Mutating a nanobody against a bacterial protein with a rubredoxin-like domain

The target is a bacterial protein containing a rubredoxin-like domain, and the sequence used here may be only part of it. Its binding site is made mostly of loops, together with a short stretch of strand and parts of helices. The binder is a 117-residue nanobody, numbered sequentially along its chain rather than by an antibody scheme. Every structure and binding outcome here comes from computation, not experiment.

Target sequence: MKALNLIGYGLYVITCNDGKKDNACIVNTVCQQTGKPRLVSVTINKANYTHDVVLETGKLNVNFLSEEAPFRVFKDFGFRSGRDVNKFEGKAVVRSKNGLVVLPLYINAYLSLEVKQSLDLGTHTVFLCEVTADQVFSSVPSMTYAYYHEYVKPGAPKAIPVSAAISGEAPKAASEPAAAEGKPESGAAASSAPAKKKGYVCTICGYVYEGDSLPADFVCPLCKHGAEDFVPIV

Starting nanobody: QVQLVESGGGLVQAGGSLRLSCAASGITVSEANMAWYRQDPGKQRALVARILSFGATAYDDSVKGRFTISRDNAKNTVHLQMNSLKPEDTAVYYCNAFDPATRKSYWGQGTQVTVSS

Predicted complex (target, then binder):
Amino acid sequence: MKALNLIGYGLYVITCNDGKKDNACIVNTVCQQTGKPRLVSVTINKANYTHDVVLETGKLNVNFLSEEAPFRVFKDFGFRSGRDVNKFEGKAVVRSKNGLVVLPLYINAYLSLEVKQSLDLGTHTVFLCEVTADQVFSSVPSMTYAYYHEYVKPGAPKAIPVSAAISGEAPKAASEPAAAEGKPESGAAASSAPAKKKGYVCTICGYVYEGDSLPADFVCPLCKHGAEDFVPIV
Amino acid sequence: QVQLVESGGGLVQAGGSLRLSCAASGITVSEANMAWYRQDPGKQRALVARILSFGATAYDDSVKGRFTISRDNAKNTVHLQMNSLKPEDTAVYYCNAFDPATRKSYWGQGTQVTVSS
Repeated sequence: MKALNLIGYGLYVITCNDGKKDNACIVNTVCQQTGKPRLVSVTINKANYTHDVVLETGKLNVNFLSEEAPFRVFKDFGFRSGRDVNKFEGKAVVRSKNGLVVLPLYINAYLSLEVKQSLDLGTHTVFLCEVTADQVFSSVPSMTYAYYHEYVKPGAPKAIPVSAAISGEAPKAASEPAAAEGKPESGAAASSAPAKKKGYVCTICGYVYEGDSLPADFVCPLCKHGAEDFVPIV
Repeated sequence: QVQLVESGGGLVQAGGSLRLSCAASGITVSEANMAWYRQDPGKQRALVARILSFGATAYDDSVKGRFTISRDNAKNTVHLQMNSLKPEDTAVYYCNAFDPATRKSYWGQGTQVTVSS
């Protein structure tokens, strides 16, 4: 089924509580169905303990993983059974109004959901849910399944994307920034500095290197662009 | 226009303490999600601590129990109290503000923290 491999997915952590402990699993099957009412579907494998908890309790949170999420998050929530371990043991937790965990880091948003219907697909259940709360926490882009495989998983073929491209064609080129200037760097000049010391400025992100000379192998600590993207401060 | 100005970085011996401050203008810290990030040479910025507009705090596991994020709404300032510092805490630290109403993020210029062994 080669065409099925072209379906785009996000990556999400579902959190729930069985009345005794919090639990979570990773899914890629969250989709908004309607705008009014705000309906969202979540498909959960019956083998995950989270499935049984959501079916019984009728409530869950969807935590939107962001591109800041390290592989450790997937290890912690994707590889261990919630039946046998408390994935939140010894951790201080943040809770939404419905009493369920909101992940403390590495998400850009969450939804709280109430299950309205469920559809048994044999190996999976589709939960059709009404949105009862939502909040956005940051502008870091949402993790996609494609991004995870390209940059995050062990053995990923690319290093975490730096804005290696010096233009808006980089990872956020298509991001419709209503306030973004999207200015390509057609050899833009650096501004002068009033201090007596020499320095170099990264033309990509504005980081200032405060040395007398820029090493040829220097890498910008903010955006990871090389020395070729620095210009002297005059 | 929104500005974030970090201060309080510097050189400290291992086991010591520093208090970072982020003075904000053009944005109200109690209505924003405020965060501290760090950047190691050759790496991307990593989230260290966050305080959400409604007051909830969260920390990366490497700093839990040692670092405390807080805000002073009267001075429109966010702090990072850094205790029991280790050489691996050496990095440039950045203040970040996310405004949920406009969905825009803002960054400070960063402050260097250096922990000698």

In the starting model, the nanobody's CDR2 lies along target V94, the P104 to I107 loop and F137, while CDR3 covers target V136 to S139. Framework residues also take part: Y37 hydrogen-bonds to target E68, L47 rests against target L105, and D60 and D61 form salt bridges with target R72. Each round applies mutations to the reference, meaning the best design so far, and compares the result with it. All mutations are in the nanobody.

Round 1 combines R50I in CDR2 with R103T in CDR3. R50 hydrogen-bonds to the backbone of target I107, while R103 only grazes target V136 and S139. Predicted binding is much weaker, and the variant cannot be placed reliably on the target. Isoleucine has no side-chain hydrogen-bond donor, which may explain the loss, although R103T could also contribute.

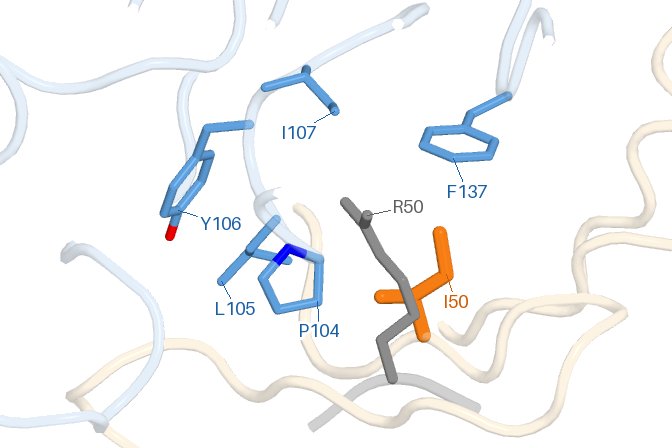
R50I beside target P104 to I107 and F137, with the old side chain gray, the new one orange and target residues blue. Here and below, any dashes link polar atoms that lie close in one sampled model; the text counts only contacts that most of the models share.

Round 2 makes K104A and S105Q in CDR3. K104 has no lasting contact with the target, and S105 hydrogen-bonds to target S139. The pair is predicted to be strongly deleterious, leaving the binding position uncertain. Glutamine can also form hydrogen bonds, but it may be too long for a partner that serine already reaches.

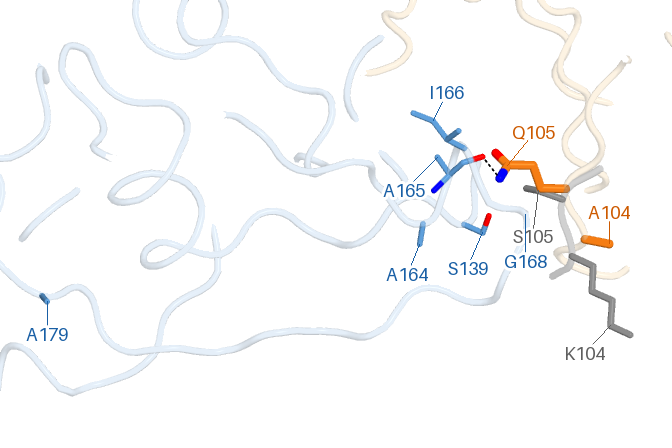
S105Q and K104A with target S139, A164, A165 and I166.

Round 3 introduces N33Y in CDR1 and F98Y in CDR3. N33 hydrogen-bonds to the backbone of target F137, and F98 lies across target V136 to S139. Predicted binding becomes far weaker, with no dependable model of the complex. A large ring at 33 probably cannot reproduce asparagine's short-range bond, and an added hydroxyl at 98 may need space or a polar partner that is missing.

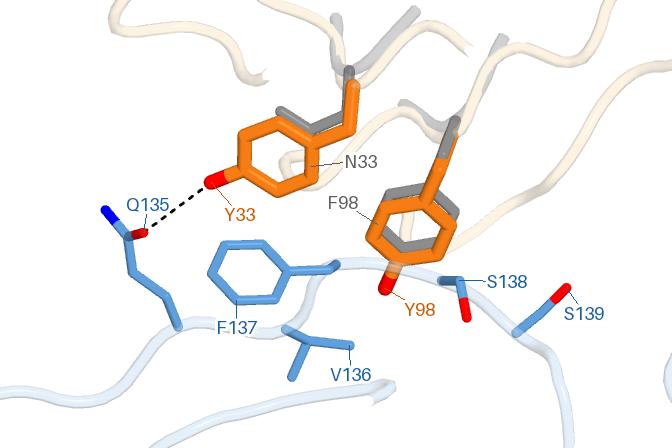
F98Y and N33Y with target Q135 to S139.

Round 4 tries A58W and Y59V in CDR2. A58 sits against target P104 and L105, whereas Y59 just brushes target L105. These mutations are predicted to be highly deleterious, and no trustworthy binding arrangement emerges. Where a methyl group already meets the target, tryptophan's double ring is likely to crowd it.

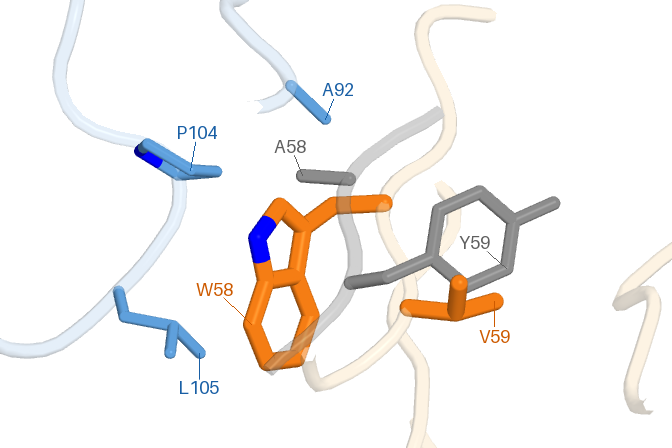
A58W and Y59V near target A92, P104 and L105.

Round 5 brings S53Q and A56L, also in CDR2. S53 lightly touches target Q135, and A56 rests on target V94. Predicted binding is weaker. Q53 makes no consistent contact, and L56 meets the same valine that alanine did, so the longer side chains appear to add bulk without finding new partners.

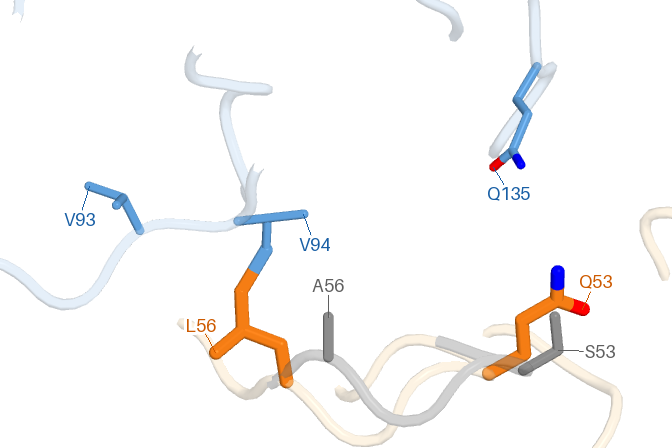
A56L and S53Q with target V93, V94 and Q135.

Round 6 makes N33S, R50E and L52Y. N33 and R50 hydrogen-bond to the target backbone at F137 and I107, respectively, and L52 in CDR2 leans on target F137. The combination is predicted to be severely deleterious, and the nanobody's placement is unreliable. Glutamate cannot donate arginine's hydrogen bond and could be repelled by target E68, but with three contacts altered together the blame cannot be assigned.

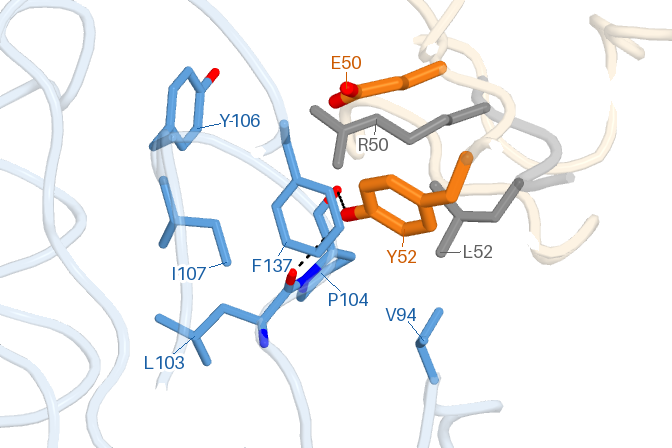
L52Y and R50E with target V94, P104, Y106, I107 and F137.

Round 7 pairs F54W in CDR2 with S105V. F54 skims target Q135, and S105 has its hydrogen bond to target S139. The result is much weaker predicted binding, without a well-defined complex. Valine lacks the hydroxyl needed for that bond, and the wider ring at 54 may also fit poorly.

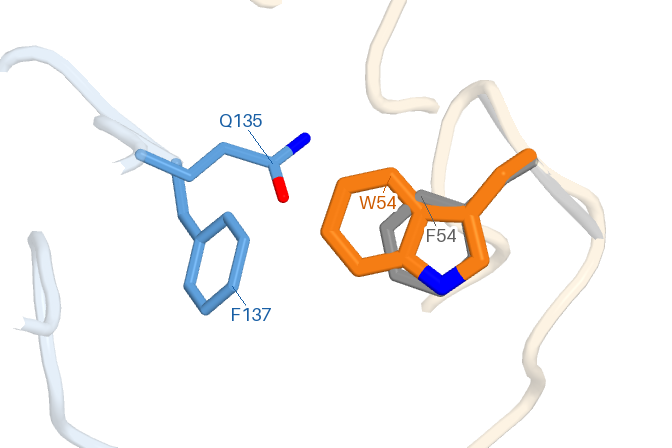
F54W, laid onto the reference's pose, beside target Q135 and F137.

Round 8 changes CDR3 with P100K and R103Q. P100 makes only glancing contact with target V136, as does R103 with target V136 and S139. Predicted binding is much stronger, and this variant becomes the reference. K100 lies against target Q135 and hydrogen-bonds to it, while Q103 settles onto target V136. Lysine offers reach and a donor group that proline lacks, and glutamine may fit against the valine better than the longer, charged arginine. Either mutation, or both, could account for the gain.

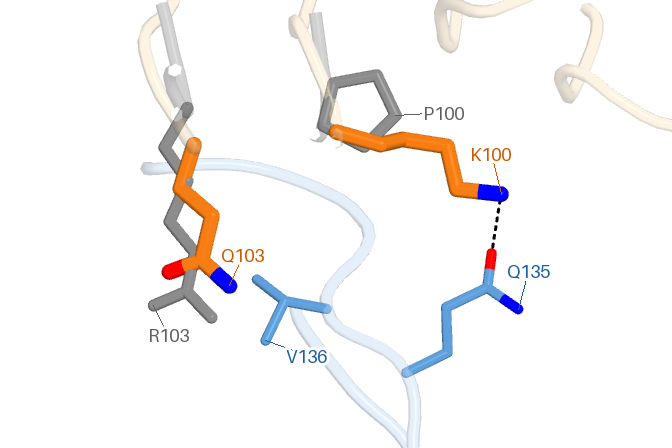
R103Q and P100K with target Q135 and V136.

Round 9 applies L52I and Y59D. In the new reference, L52 contacts both target P104 and F137, while Y59 remains at the fringe of target L105. The pair is predicted to be deleterious. I52 loses both of leucine's partners and only grazes target V94, and D59 stays as peripheral as the tyrosine. Isoleucine branches closer to the backbone than leucine, so shape may matter here as well as hydrophobicity.

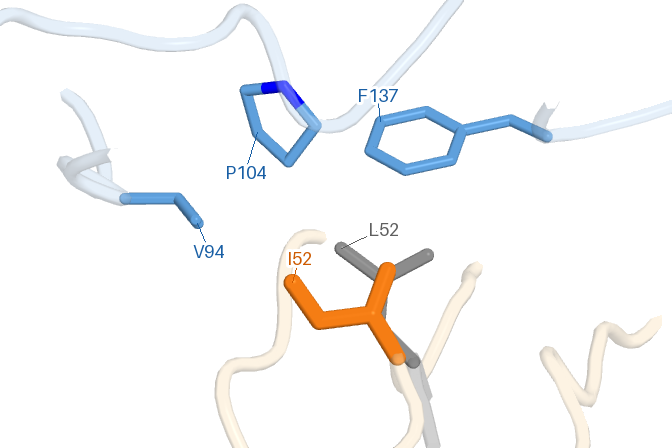
L52I with target V94, P104 and F137.

Round 10 makes N33L and A56W, replacing the asparagine bonded to the backbone of target F137 and the alanine against target V94. Predicted binding is far weaker, and the modelled complex is too uncertain to interpret. Leucine resembles asparagine in size but cannot make its hydrogen bond, and tryptophan may be too large for position 56.

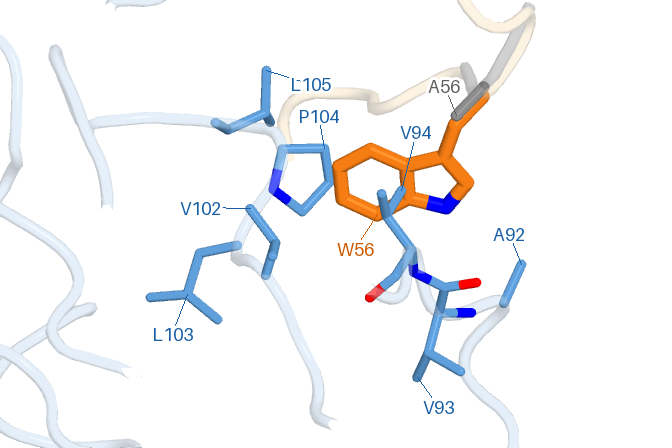
A56W, laid onto the reference's pose, near target A92 to V94 and V102 to L105.

Round 11 tests two conservative mutations, R50K and F98Y. R50 now hydrogen-bonds to the backbone of target P104, and F98 still spans target V136 to S139. Together they are predicted to be strongly deleterious, with no reliable placement. Lysine keeps the charge but lacks arginine's broad, flat array of donors. F98Y also appeared in round 3, however, so it remains an equally plausible cause.

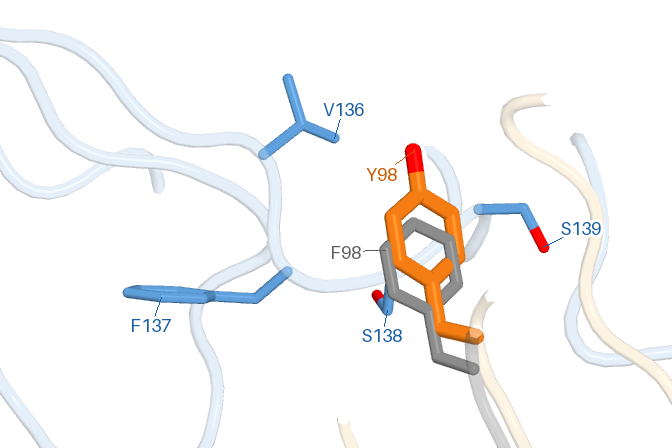
F98Y against target V136 to S139.

Round 12 combines F54L and Y59F. In this reference F54 rests on target V94, and Y59 brushes target L105. Predicted binding is much weaker. L54 makes no stable contact, while F59 remains marginal, suggesting that leucine cannot supply the reach or flat face of the ring at 54. Nanobody D61 also loses its proximity to target D76, but relieving that repulsion would not explain a decline.

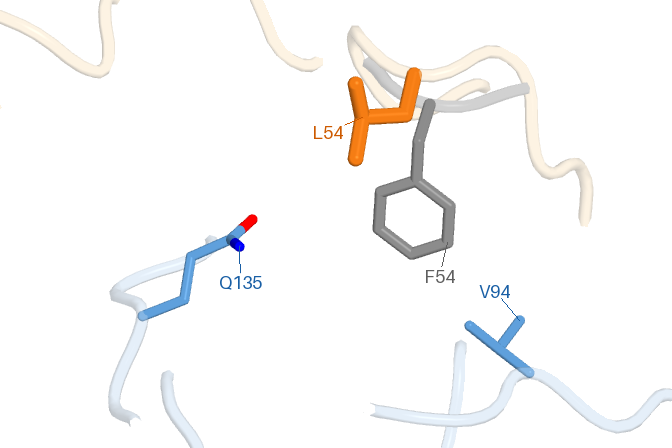
F54L with target V94 and Q135.

Round 13 makes L52W, F54I and Y59V. The original residues contact target P104 and F137, target V94, and, faintly, target L105, respectively. This set is predicted to be deleterious. W52 keeps leucine's partners and adds target V94, but I54 hardly reaches that valine, and V59 stays peripheral. Elsewhere, nanobody K64 gains a hydrogen bond to the backbone of target G90 and nanobody W107 meets target S167, while R50 loses its bond to target P104. The added contacts apparently do not make up for that bond and the ring at 54.

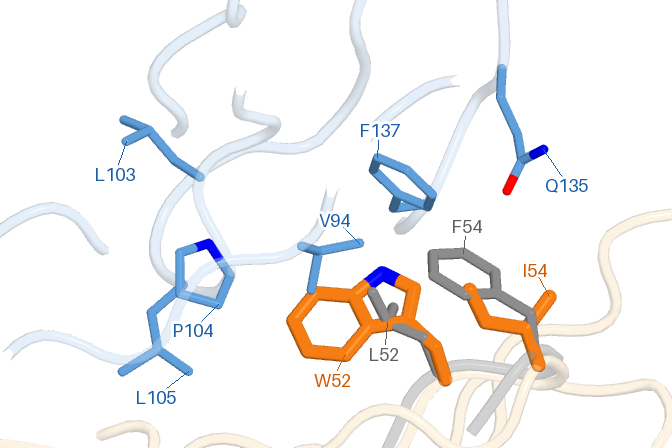
L52W and F54I with target V94, P104, L105, Q135 and F137.

Round 14 introduces T28I, A56G and Y59V. T28 in CDR1 has no regular target contact, A56 rests on target V94, and Y59 grazes target L105. Predicted binding is much stronger, making this the new reference. None of the new residues engages closely: I28 has no lasting contact, G56 only skims target V94, and V59 just brushes target L105. The unchanged F54, however, gains contacts with target Q135 and F137. Glycine's small size and backbone freedom may let CDR2 settle differently, although the three mutations are not tested separately.

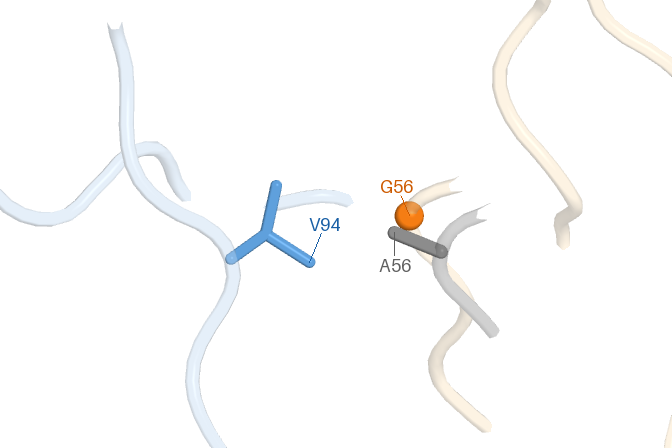
A56G beside target V94.

Round 15 tries L52D and G56P. L52 lies against target P104 and F137, and G56 lightly touches target V94. The pair is predicted to be highly deleterious. P56 makes firmer contact with the valine, but D52 retains only a faint touch on target F137, and nanobody K100 loses its hydrogen bond to target Q135. A carboxylate is probably ill suited to this nonpolar patch, and proline may restrict the loop.

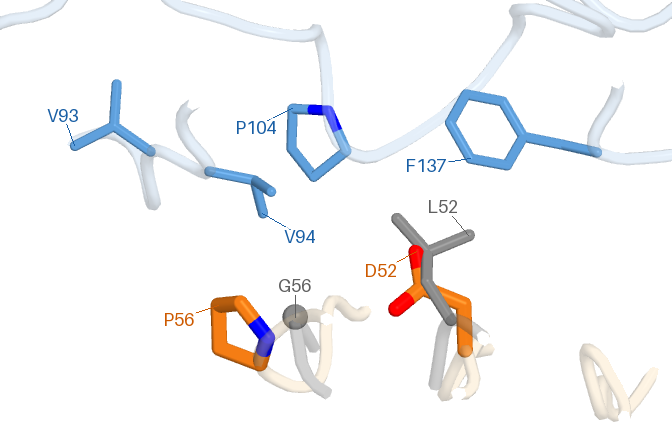
L52D and G56P with target V93, V94, P104 and F137.

Round 16 makes R50Y, S53N and F98Q. In this reference R50 forms a salt bridge with target E68 and hydrogen-bonds to the backbone of target P104 and I107. S53 has no persistent contact, and F98 covers target V136 to S139. Predicted binding is far weaker, and no credible placement is found. Tyrosine is unlikely to replace arginine's charged network, and glutamine gives up the broad aromatic surface at 98.

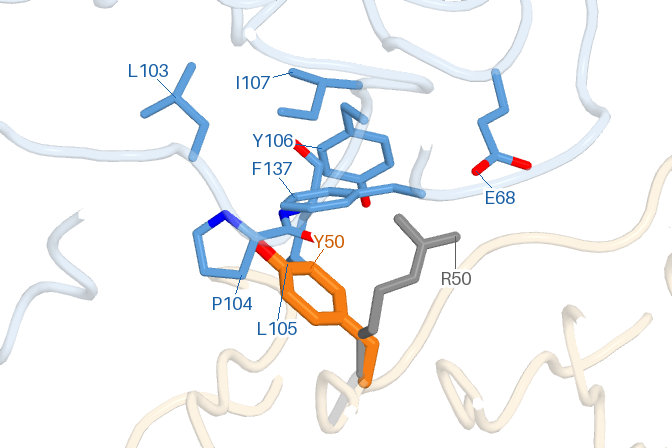
R50Y, laid onto the reference's pose, with target E68, L103 to I107 and F137.

Round 17 pairs S53F with T57R in CDR2. S53 has no persistent contact, and T57 skims target V94 and P104. The pair is predicted to be beneficial and becomes the reference. F53 lies against target Q135, while R57 only grazes target A92, V94 and P104. Nanobody R50 gains contact with target F137, whereas F54 loses its contact with target Q135 and K100 its hydrogen bond to it. The new ring seems to take over at Q135, offering a flat face that serine, glutamine and asparagine lack, though R57 may contribute too.

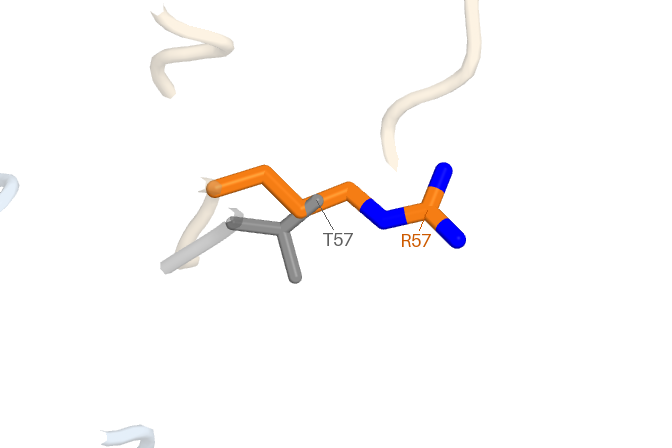
T57R, with no target residue close enough to be drawn.

The round 17 design is the best overall, carrying T28I, S53F, A56G, T57R, Y59V, P100K and R103Q. Its interface is modelled with confidence, and its predicted binding is much stronger than that of the starting nanobody.

Final nanobody: QVQLVESGGGLVQAGGSLRLSCAASGIIVSEANMAWYRQDPGKQRALVARILFFGGRAVDDSVKGRFTISRDNAKNTVHLQMNSLKPEDTAVYYCNAFDKATQKSYWGQGTQVTVSS

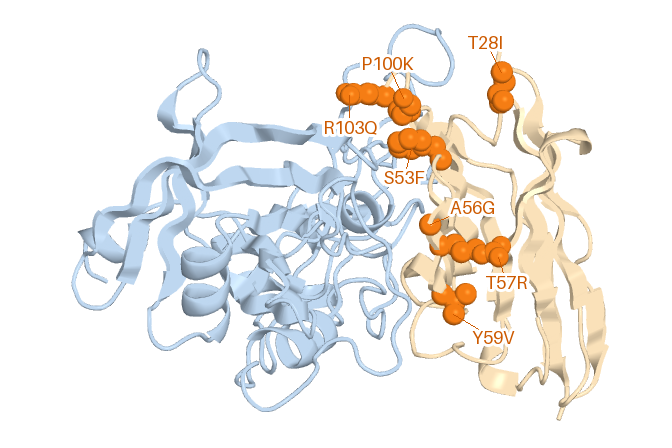
The whole final complex, with the target pale blue, the nanobody pale orange and side chains that differ from the start as orange spheres.

The predictions favor keeping the polar anchors and refining the residues around them. Nanobody N33 and R50 supply hydrogen bonds to the target backbone at F137, P104 and I107, while L52, F54 and F98 provide nonpolar surfaces around target V94, P104 and V136 to S139. Every variant altering one of these five has weaker predicted binding, although each also carries other mutations. The same holds for A58 and S105, where the predictions favor a small residue and a short hydroxyl side chain, respectively. The untested framework contacts remain in the best design, including Y37 with target E68, L47 with target L105 and Y106, and D60 with target R72.

The predicted gains come from positions whose original contacts are light or limited. They favor an aromatic ring at 53 against target Q135, glycine at 56, and lysine at 100 together with glutamine at 103 beside target Q135 and V136. The roles of I28, R57 and V59 are unresolved. On this evidence, avoid bulk at 56 and 58, a negative charge at 50 or 52, smaller aliphatic side chains at 54, and the assumption that a similar residue can stand in for N33, R50 or F98.